Target, thioredoxin domain-containing protein 17 from Calyptratae: MVRLEYTKGFDGFEKSISQLAQNNAKLFVYFTGEKDDKGVSWCPDCNVAGPKVEAAVKEFAGDDATFLTVDVGNRPFWKDMKNPFREDSRLKLMVIPTLIRWKTVIRLEGDQCEKPDLLEMFFNED

Starting design, a helical minibinder of 93 residues: HEELRELLEALEKMKREIEEDIATIASSSDEVFRKKARRIMAHHALIEVLLEQAIKYEKNPVYRKYLEELLRMARNAKKLHRDLIEEERRKRQ

Predicted structure:
């Protein structure tokens, strides 16, 4: 079973990534918008992608991998073009949802995160 | 540049995996054929996505034109492999 991790906000992201990346294990990072108490995100694309990403993680991610969900916060925060997620040189995050294989060039953005063939290759690529 | 080099290495690896699957797909059992066909097309899908992202963010016009040429080649290869897979599928029905 893949290790599932969750964090919220940029400070949480930095703390999580500094701890998780030290093991040289596969690390998948998923950026998504804040959900309300009914589990619904203000980000419509995130609501479409979320269930499909969760299914692909369960089916294709290996026991030696970690899947980190990063809640980027509310809509006003995300729409601020100066927010730290958008400015981070490692991320240069332009859209959510976004999936990144940490320390590689492989990433999926926006509606790519809901495509089953892309998700299979994203999690299962050797 | 470092990011471009890493991209090209990832693309070359996926290309080799596609080529290996293509070379052996016609002699495969029906179950293995279906797995290889799906894997080939999924690799092509990821290759296109990565090239489209690279083109979108590349500011150097010489590198961008090179990436656009790679994308055209990748799309042509995808079409050829899809046609080959469909012809092989018809033989097995």
């Amino acid at each position: 079973m893949v290790r599932l991790e969750y964090t919220k906000g940029f400070d949480g992201f930095e703390k999580s990534i500094s701890q998780l990346a030290q093991n040289n294990a596969k690390l998948f990072v998923y950026f998504t918008g804040e959900k309300d108490d009914k589990g619904v995100s203000w980000c419509p694309d995130c609501n479409v992608a979320g269930p499909k990403v969760e299914a692909a993680v369960k089916e294709f991610a290996g026991d030696d991998a970690t899947f980190l969900t990063v809640d980027v916060g509310n809509r006003p925060f995300w729409k601020d073009m100066k927010n730290p997620f958008r400015e981070d040189s490692r991320l240069k995050l332009m859209v959510i949802p976004t999936l990144i294989r940490w320390k590689t060039v492989i990433r999926l953005e926006g509606d790519q995160c809901e495509k089953p063939d892309l998700l299979e290759m994203f999690f299962n690529e050797d | 540049h470092e990011e471009l080099r890493e991209l090209l290495e990832a693309l070359e690896k996926m290309k080799r995996e596609i080529e290996e699957d293509i070379a052996t797909i016609a002699s495969s059992s029906d179950e293995v054929f279906r797995k290889k066909a799906r894997r080939i097309m999924a690799h092509h899908a990821l290759i296109e996505v990565l090239l489209e992202q690279a083109i979108k963010y590349e500011k150097n016009p010489v590198y961008r034109k090179y990436l656009e040429e790679l994308l055209r080649m990748a799309r042509n290869a995808k079409k050829l492999h899809r046609d080959l897979i469909e012809e092989e599928r018809r033989k097995r029905q």

The site on the target combines a hydrophobic loop segment (Val105, Ile106), a strand (Arg107 to Glu109) and a helical surface bearing Leu118 and Met121. Acidic target residues, including Glu120, Glu125 and Asp126, lie around them. The binder meets this surface mainly with its second helix, while its first helix approaches the target's C-terminus.

All structures and effects on binding described here are computed predictions, not measurements. Each step edits the best design so far, called the parent. Residues belong to the binder unless marked as the target's.

## Step 1: E6M

The first edit modeled is E6M, and it appears to enhance binding. Glu6, in the first helix, only grazes target Val105, whereas methionine packs against both target Thr104 and Val105. A flexible, nonpolar side chain probably suits this loop better than a carboxylate does. The variant becomes the parent.

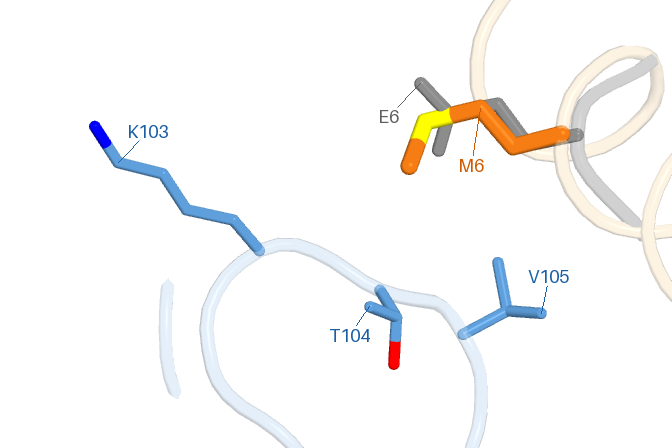
E6M beside target Lys103, Thr104 and Val105, with the old side chain gray, the new one orange and target residues blue. Throughout, dashed lines are the polar contacts of just the one model drawn; the text counts only contacts that most of the models share.

## Step 2: Y57F

The Y57F variant is assessed next, and its predicted binding is on par with the parent's. Removing the hydroxyl from this second-helix residue costs a hydrogen bond to target Glu109, but the ring now rests on target Met94. The two changes may offset each other. Tyr57 stays.

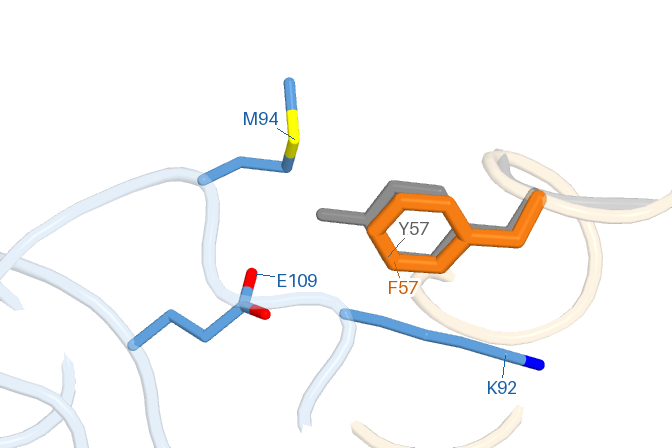
Y57F with target Lys92, Met94 and Glu109.

## Step 3: L50P

Following L50P, the complex is predicted to be far less stable. Leu50 lies against target Ile106, and the proline variant cannot be placed reliably on the target. Proline lacks a backbone amide hydrogen and likely distorts the second helix, besides removing the leucine's packing. The edit is dropped.

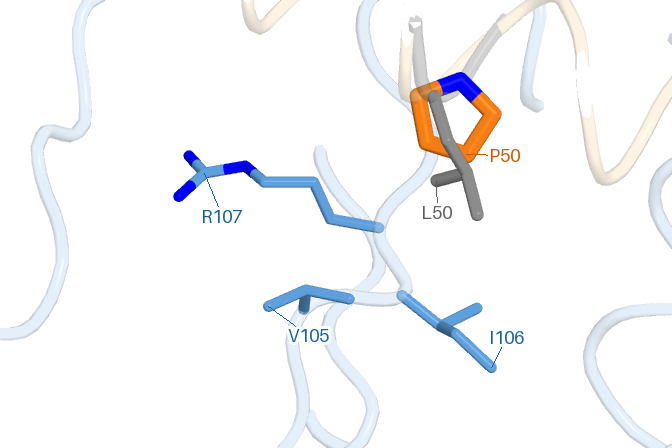
L50P laid onto the parent's pose, with target Val105, Ile106 and Arg107.

## Step 4: A42G

The predicted consequence of A42G is strengthened binding. Ala42, in the second helix, contacts target Asp117 and Met121, while glycine hardly reaches the latter. Elsewhere, Leu46 gains packing with target Ile106 and Tyr57 with target Glu109, although Met6 and Lys13 lose contacts. Removing the methyl group may let the helix settle differently. Gly42 is carried forward.

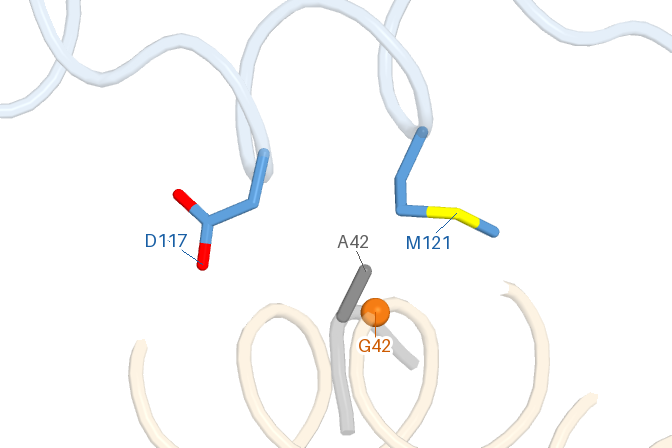
A42G with target Asp117 and Met121.

## Step 5: E17K and H43R

Predicted binding after E17K and H43R is stronger. In the first helix, Glu17 has no steady partner, whereas Lys17 forms salt bridges with target Glu125 and Asp126. In the second, Arg43 keeps the histidine's contact with target Met121 and adds a salt bridge to target Glu125. Positive charge plausibly complements this acidic tail, though neither edit can be credited alone. Both are kept.

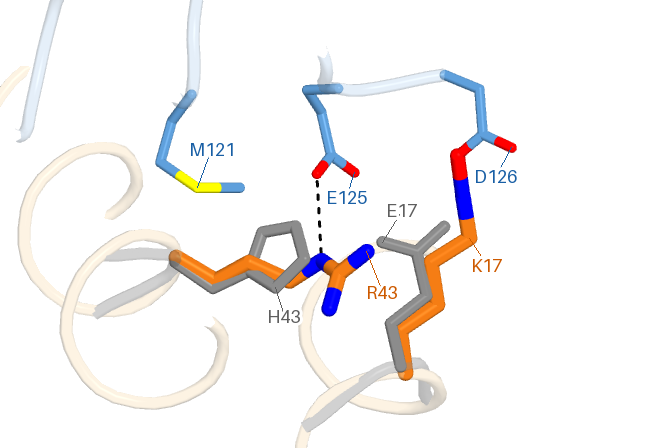
H43R and E17K with target Met121, Glu125 and Asp126.

## Step 6: M6R and R43H

Modeled together, M6R and R43H appear to leave binding about the same. Arg6 leans on target Val105 as methionine does, presumably through its aliphatic stem. His43 retains target Met121 but gives up the salt bridge to target Glu125. Either that bridge matters little or Arg6 compensates for it. The parent is unchanged.

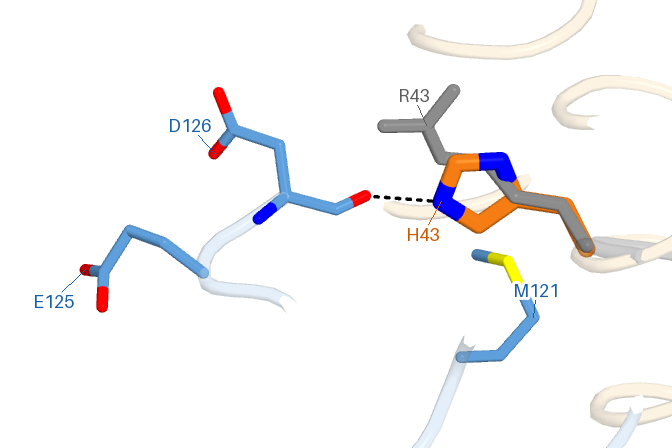
R43H with target Met121, Glu125 and Asp126.

## Step 7: L50I

Here the L50I variant is assessed, and its computed binding is weaker than the parent's. Leucine packs against target Ile106, while isoleucine only brushes that residue and target Val105. The two are equally large, so shape is the likely cause: isoleucine branches closer to the backbone and fills the space differently. Leu50 stays.

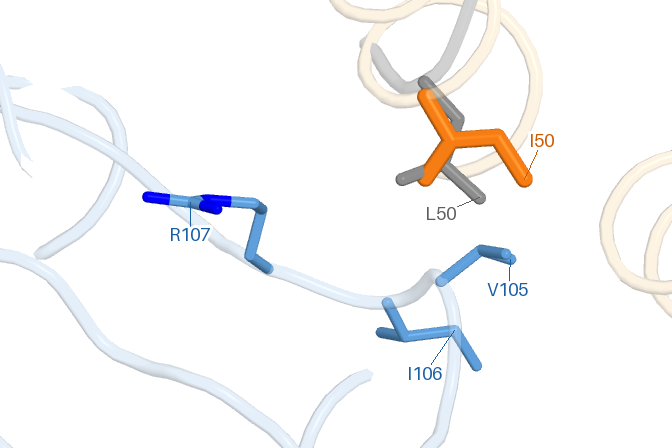
L50I with target Val105, Ile106 and Arg107.

## Step 8: Y66F

Following Y66F, the modeled complex is about equally stable. Position 66 lies in the third helix, where neither ring makes a lasting contact with the target, which probably explains why the hydroxyl is dispensable. The edit is not adopted.

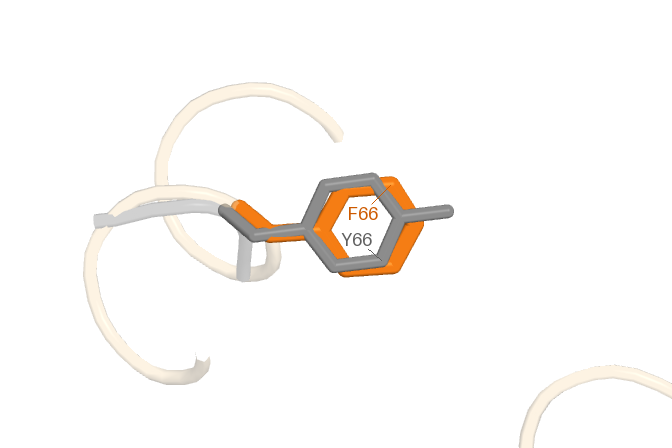
Y66F, with no target residue near enough to be drawn.

## Step 9: R38Q and A45M

The computed consequence of R38Q and A45M, both in the second helix, is weakened binding. The salt bridge from Arg38 to target Glu120 becomes a hydrogen bond from glutamine. Met45 packs against target Asp117 and Leu118, which alanine scarcely reaches. The lost charge pair may outweigh this packing, or methionine may crowd the interface. Both edits are dropped.

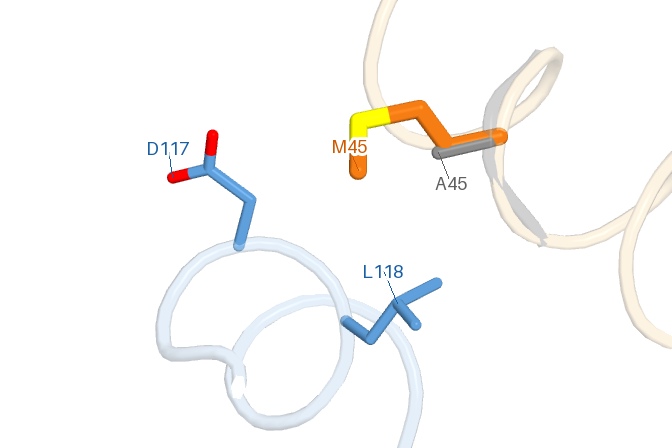
A45M with target Asp117 and Leu118.

## Step 10: A10Q and K56R

Binding after A10Q and K56R is predicted to be stronger. Ala10, in the first helix, just skims target Val105. Glutamine lies along target Val105 and Ile106 and hydrogen-bonds to the backbone of target Asp126. In the second helix, Arg56 forms a salt bridge with target Glu109, where lysine has no steady contact. Either edit could contribute through its longer reach, and both enter the parent.

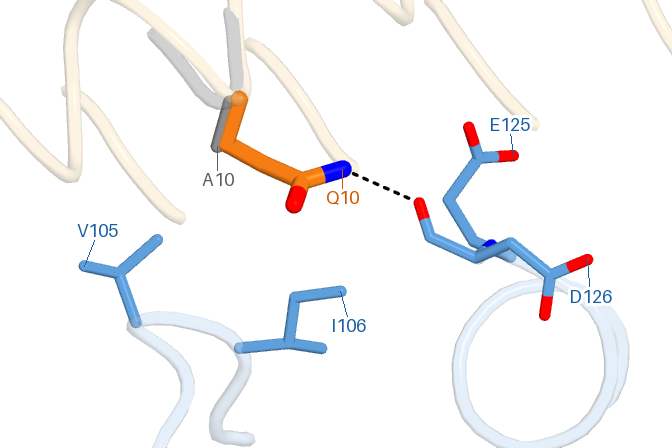
A10Q with target Val105, Ile106, Glu125 and Asp126.

## Step 11: E3N

The edit modeled now is E3N, and it appears to leave binding essentially unaffected. Glu3, early in the first helix, pairs with target Lys92. Asparagine loses that salt bridge and only grazes target Val105, while Arg43 loses its packing against target Met121. The bridge seems to contribute little. Glu3 remains.

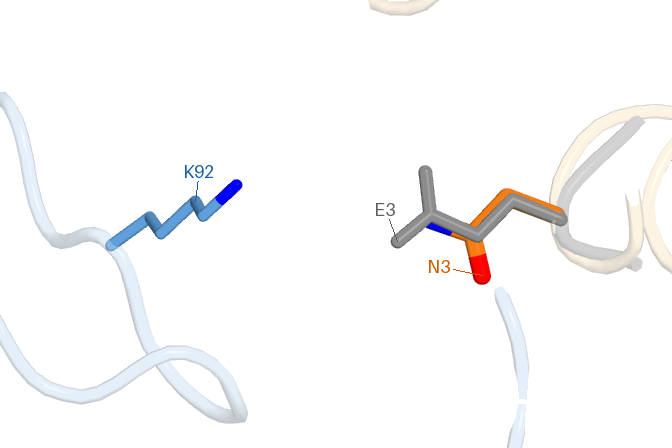
E3N with target Lys92.

## Step 12: E3V

The E3V variant has predicted binding on par with the parent's. Valine likewise trades the salt bridge to target Lys92 for a glancing contact with target Val105. Since polar and nonpolar replacements fare alike, this position is probably tolerant. The parent stays as it is.

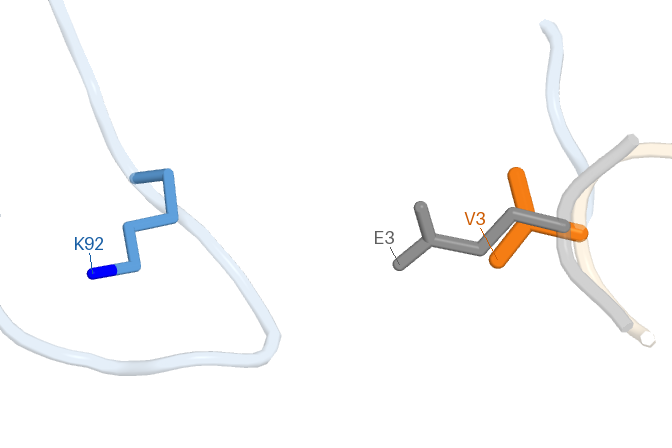
E3V with target Lys92.

## Step 13: E3K, R43E and L46G

Following E3K, R43E and L46G, the complex is predicted to be far less stable, and no reliable binding arrangement emerges. The charge reversals replace salt bridges to target Lys92 and Glu125 with potential repulsion. Glycine removes the second-helix leucine that spans target Ile106, Met121 and Glu125. Given the tolerance of position 3 so far, the other two edits are likelier causes, but none is isolated. All are discarded.

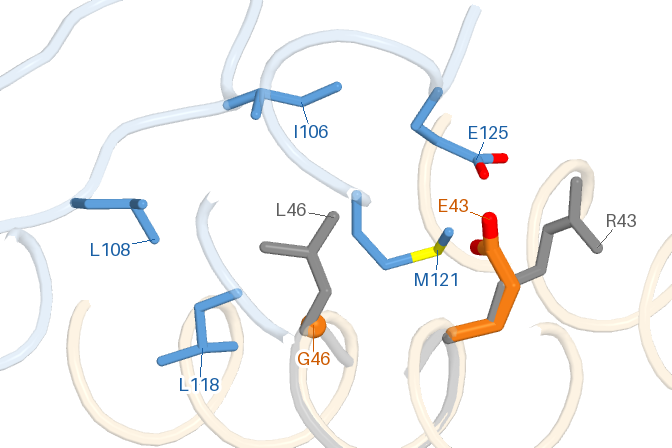
L46G and R43E laid onto the parent's pose, with target Ile106, Leu108, Leu118, Met121 and Glu125.

## Step 14: R43N

The expected consequence of R43N is weakened binding. Asparagine still meets target Met121 but loses the packing and salt bridge with target Glu125, and Met14 and Leu46 lose touch with that glutamate too. Histidine also lacks the bridge and is tolerated alongside M6R in step 6, so the wider loss of packing may matter more than charge alone. Arg43 stays.

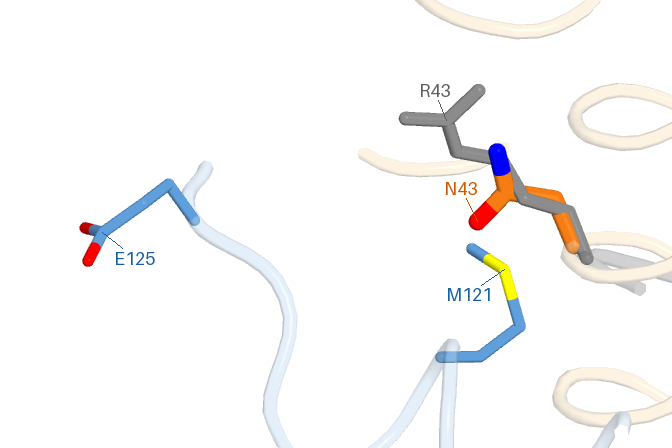
R43N with target Met121 and Glu125.

## Step 15: H1N, E31A and R39L

Computed binding after H1N, E31A and R39L is stronger. The N-terminal residue and position 31 in the second helix have no steady target contact before or after. Further along that helix, Arg39 brushes target Met121, and leucine brushes both target Glu120 and Met121. These contacts do not explain the gain. All three edits are carried forward.

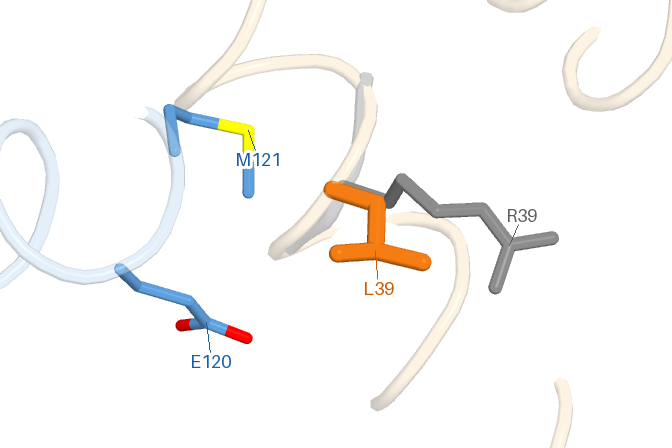
R39L with target Glu120 and Met121.

## Step 16: L50Y

When L50Y is modeled, it appears to impair binding severely. Leu50 now contacts both target Val105 and Ile106, and tyrosine keeps only the latter. Among other shifts, Met6 loses its packing with target Thr104 and Gln10 with target Val105. The bulky ring probably disturbs the fit around this loop, despite some new contacts elsewhere. Leu50 is retained.

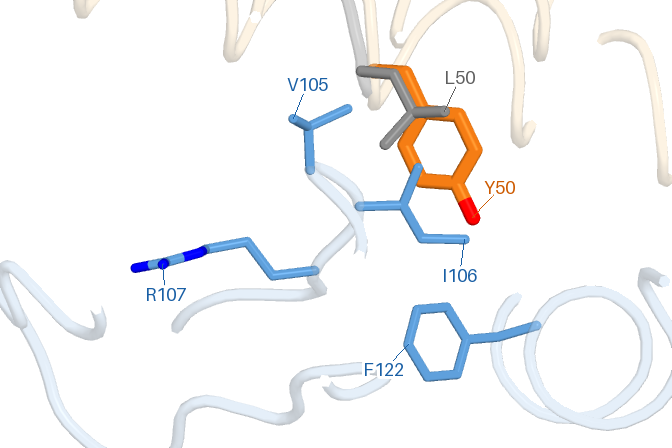
L50Y with target Val105, Ile106, Arg107 and Phe122.

## Step 17: M14Y, Q53D and Y57I

The variant with M14Y, Q53D and Y57I has far weaker predicted binding than the parent. Tyr14 preserves the first helix's packing against target Glu125. Gln53, in the second helix, lies against target Arg107 and hydrogen-bonds to its backbone. Aspartate loses both contacts and, although it bonds to target Gln112, brings negative charge close to target Glu109. Ile57 keeps target Met94 but loses the hydrogen bond to target Glu109, and some first-helix contacts also disappear. Asp53 is a plausible cause, though it is not tested alone. None of the edits is kept.

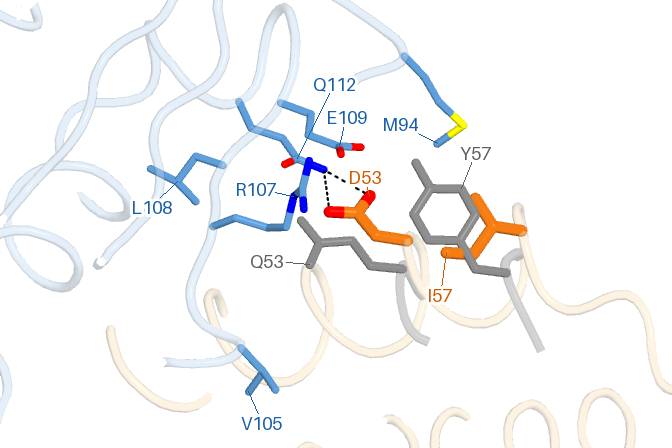
Q53D and Y57I with target Met94, Arg107, Glu109 and Gln112.

## What this target wants

The best design is the parent from step 15, which carries H1N, E6M, A10Q, E17K, E31A, R39L, A42G, H43R and K56R. It is predicted to bind far better than the starting design, with a confidently modeled interface.

Final design: NEELRMLLEQLEKMKRKIEEDIATIASSSDAVFRKKARLIMGRHALIEVLLEQAIRYEKNPVYRKYLEELLRMARNAKKLHRDLIEEERRKRQ

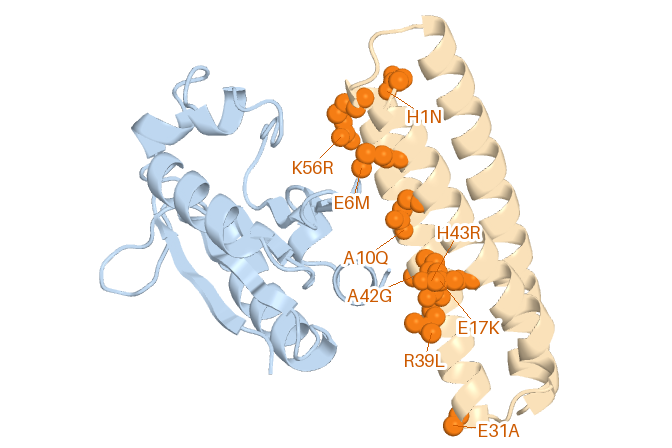
The final complex, with the target pale blue, the binder pale orange and side chains that differ from the start as orange spheres.

The predictions favor a hydrophobic center on the second helix, where Leu46, Val49 and Leu50 together cover target Val105, Ile106, Leu118 and Met121. Leucine outperforms every replacement tried at position 50, and glycine is preferred to alanine at 42. On the first helix, long side chains such as Met6 and Gln10 extend the packing over the target loop.

Around that center, the favored designs meet the target's acids with positive charge: Lys17 and Arg43 at target Glu125, Arg38 at target Glu120, and Arg56 at target Glu109. They also keep Gln53 as a neutral hydrogen-bonding partner for the target strand. Most of this polar evidence comes from combined edits. Positions 3 and 66 appear tolerant, and position 57 accepts tyrosine or phenylalanine.

The predictions argue against proline, isoleucine or tyrosine at position 50 and asparagine at 43. Less certainly, they disfavor removing the Leu46 side chain, neutralizing Arg38 while enlarging position 45, and placing acidic residues at 43 or 53, next to the target's own negative charges.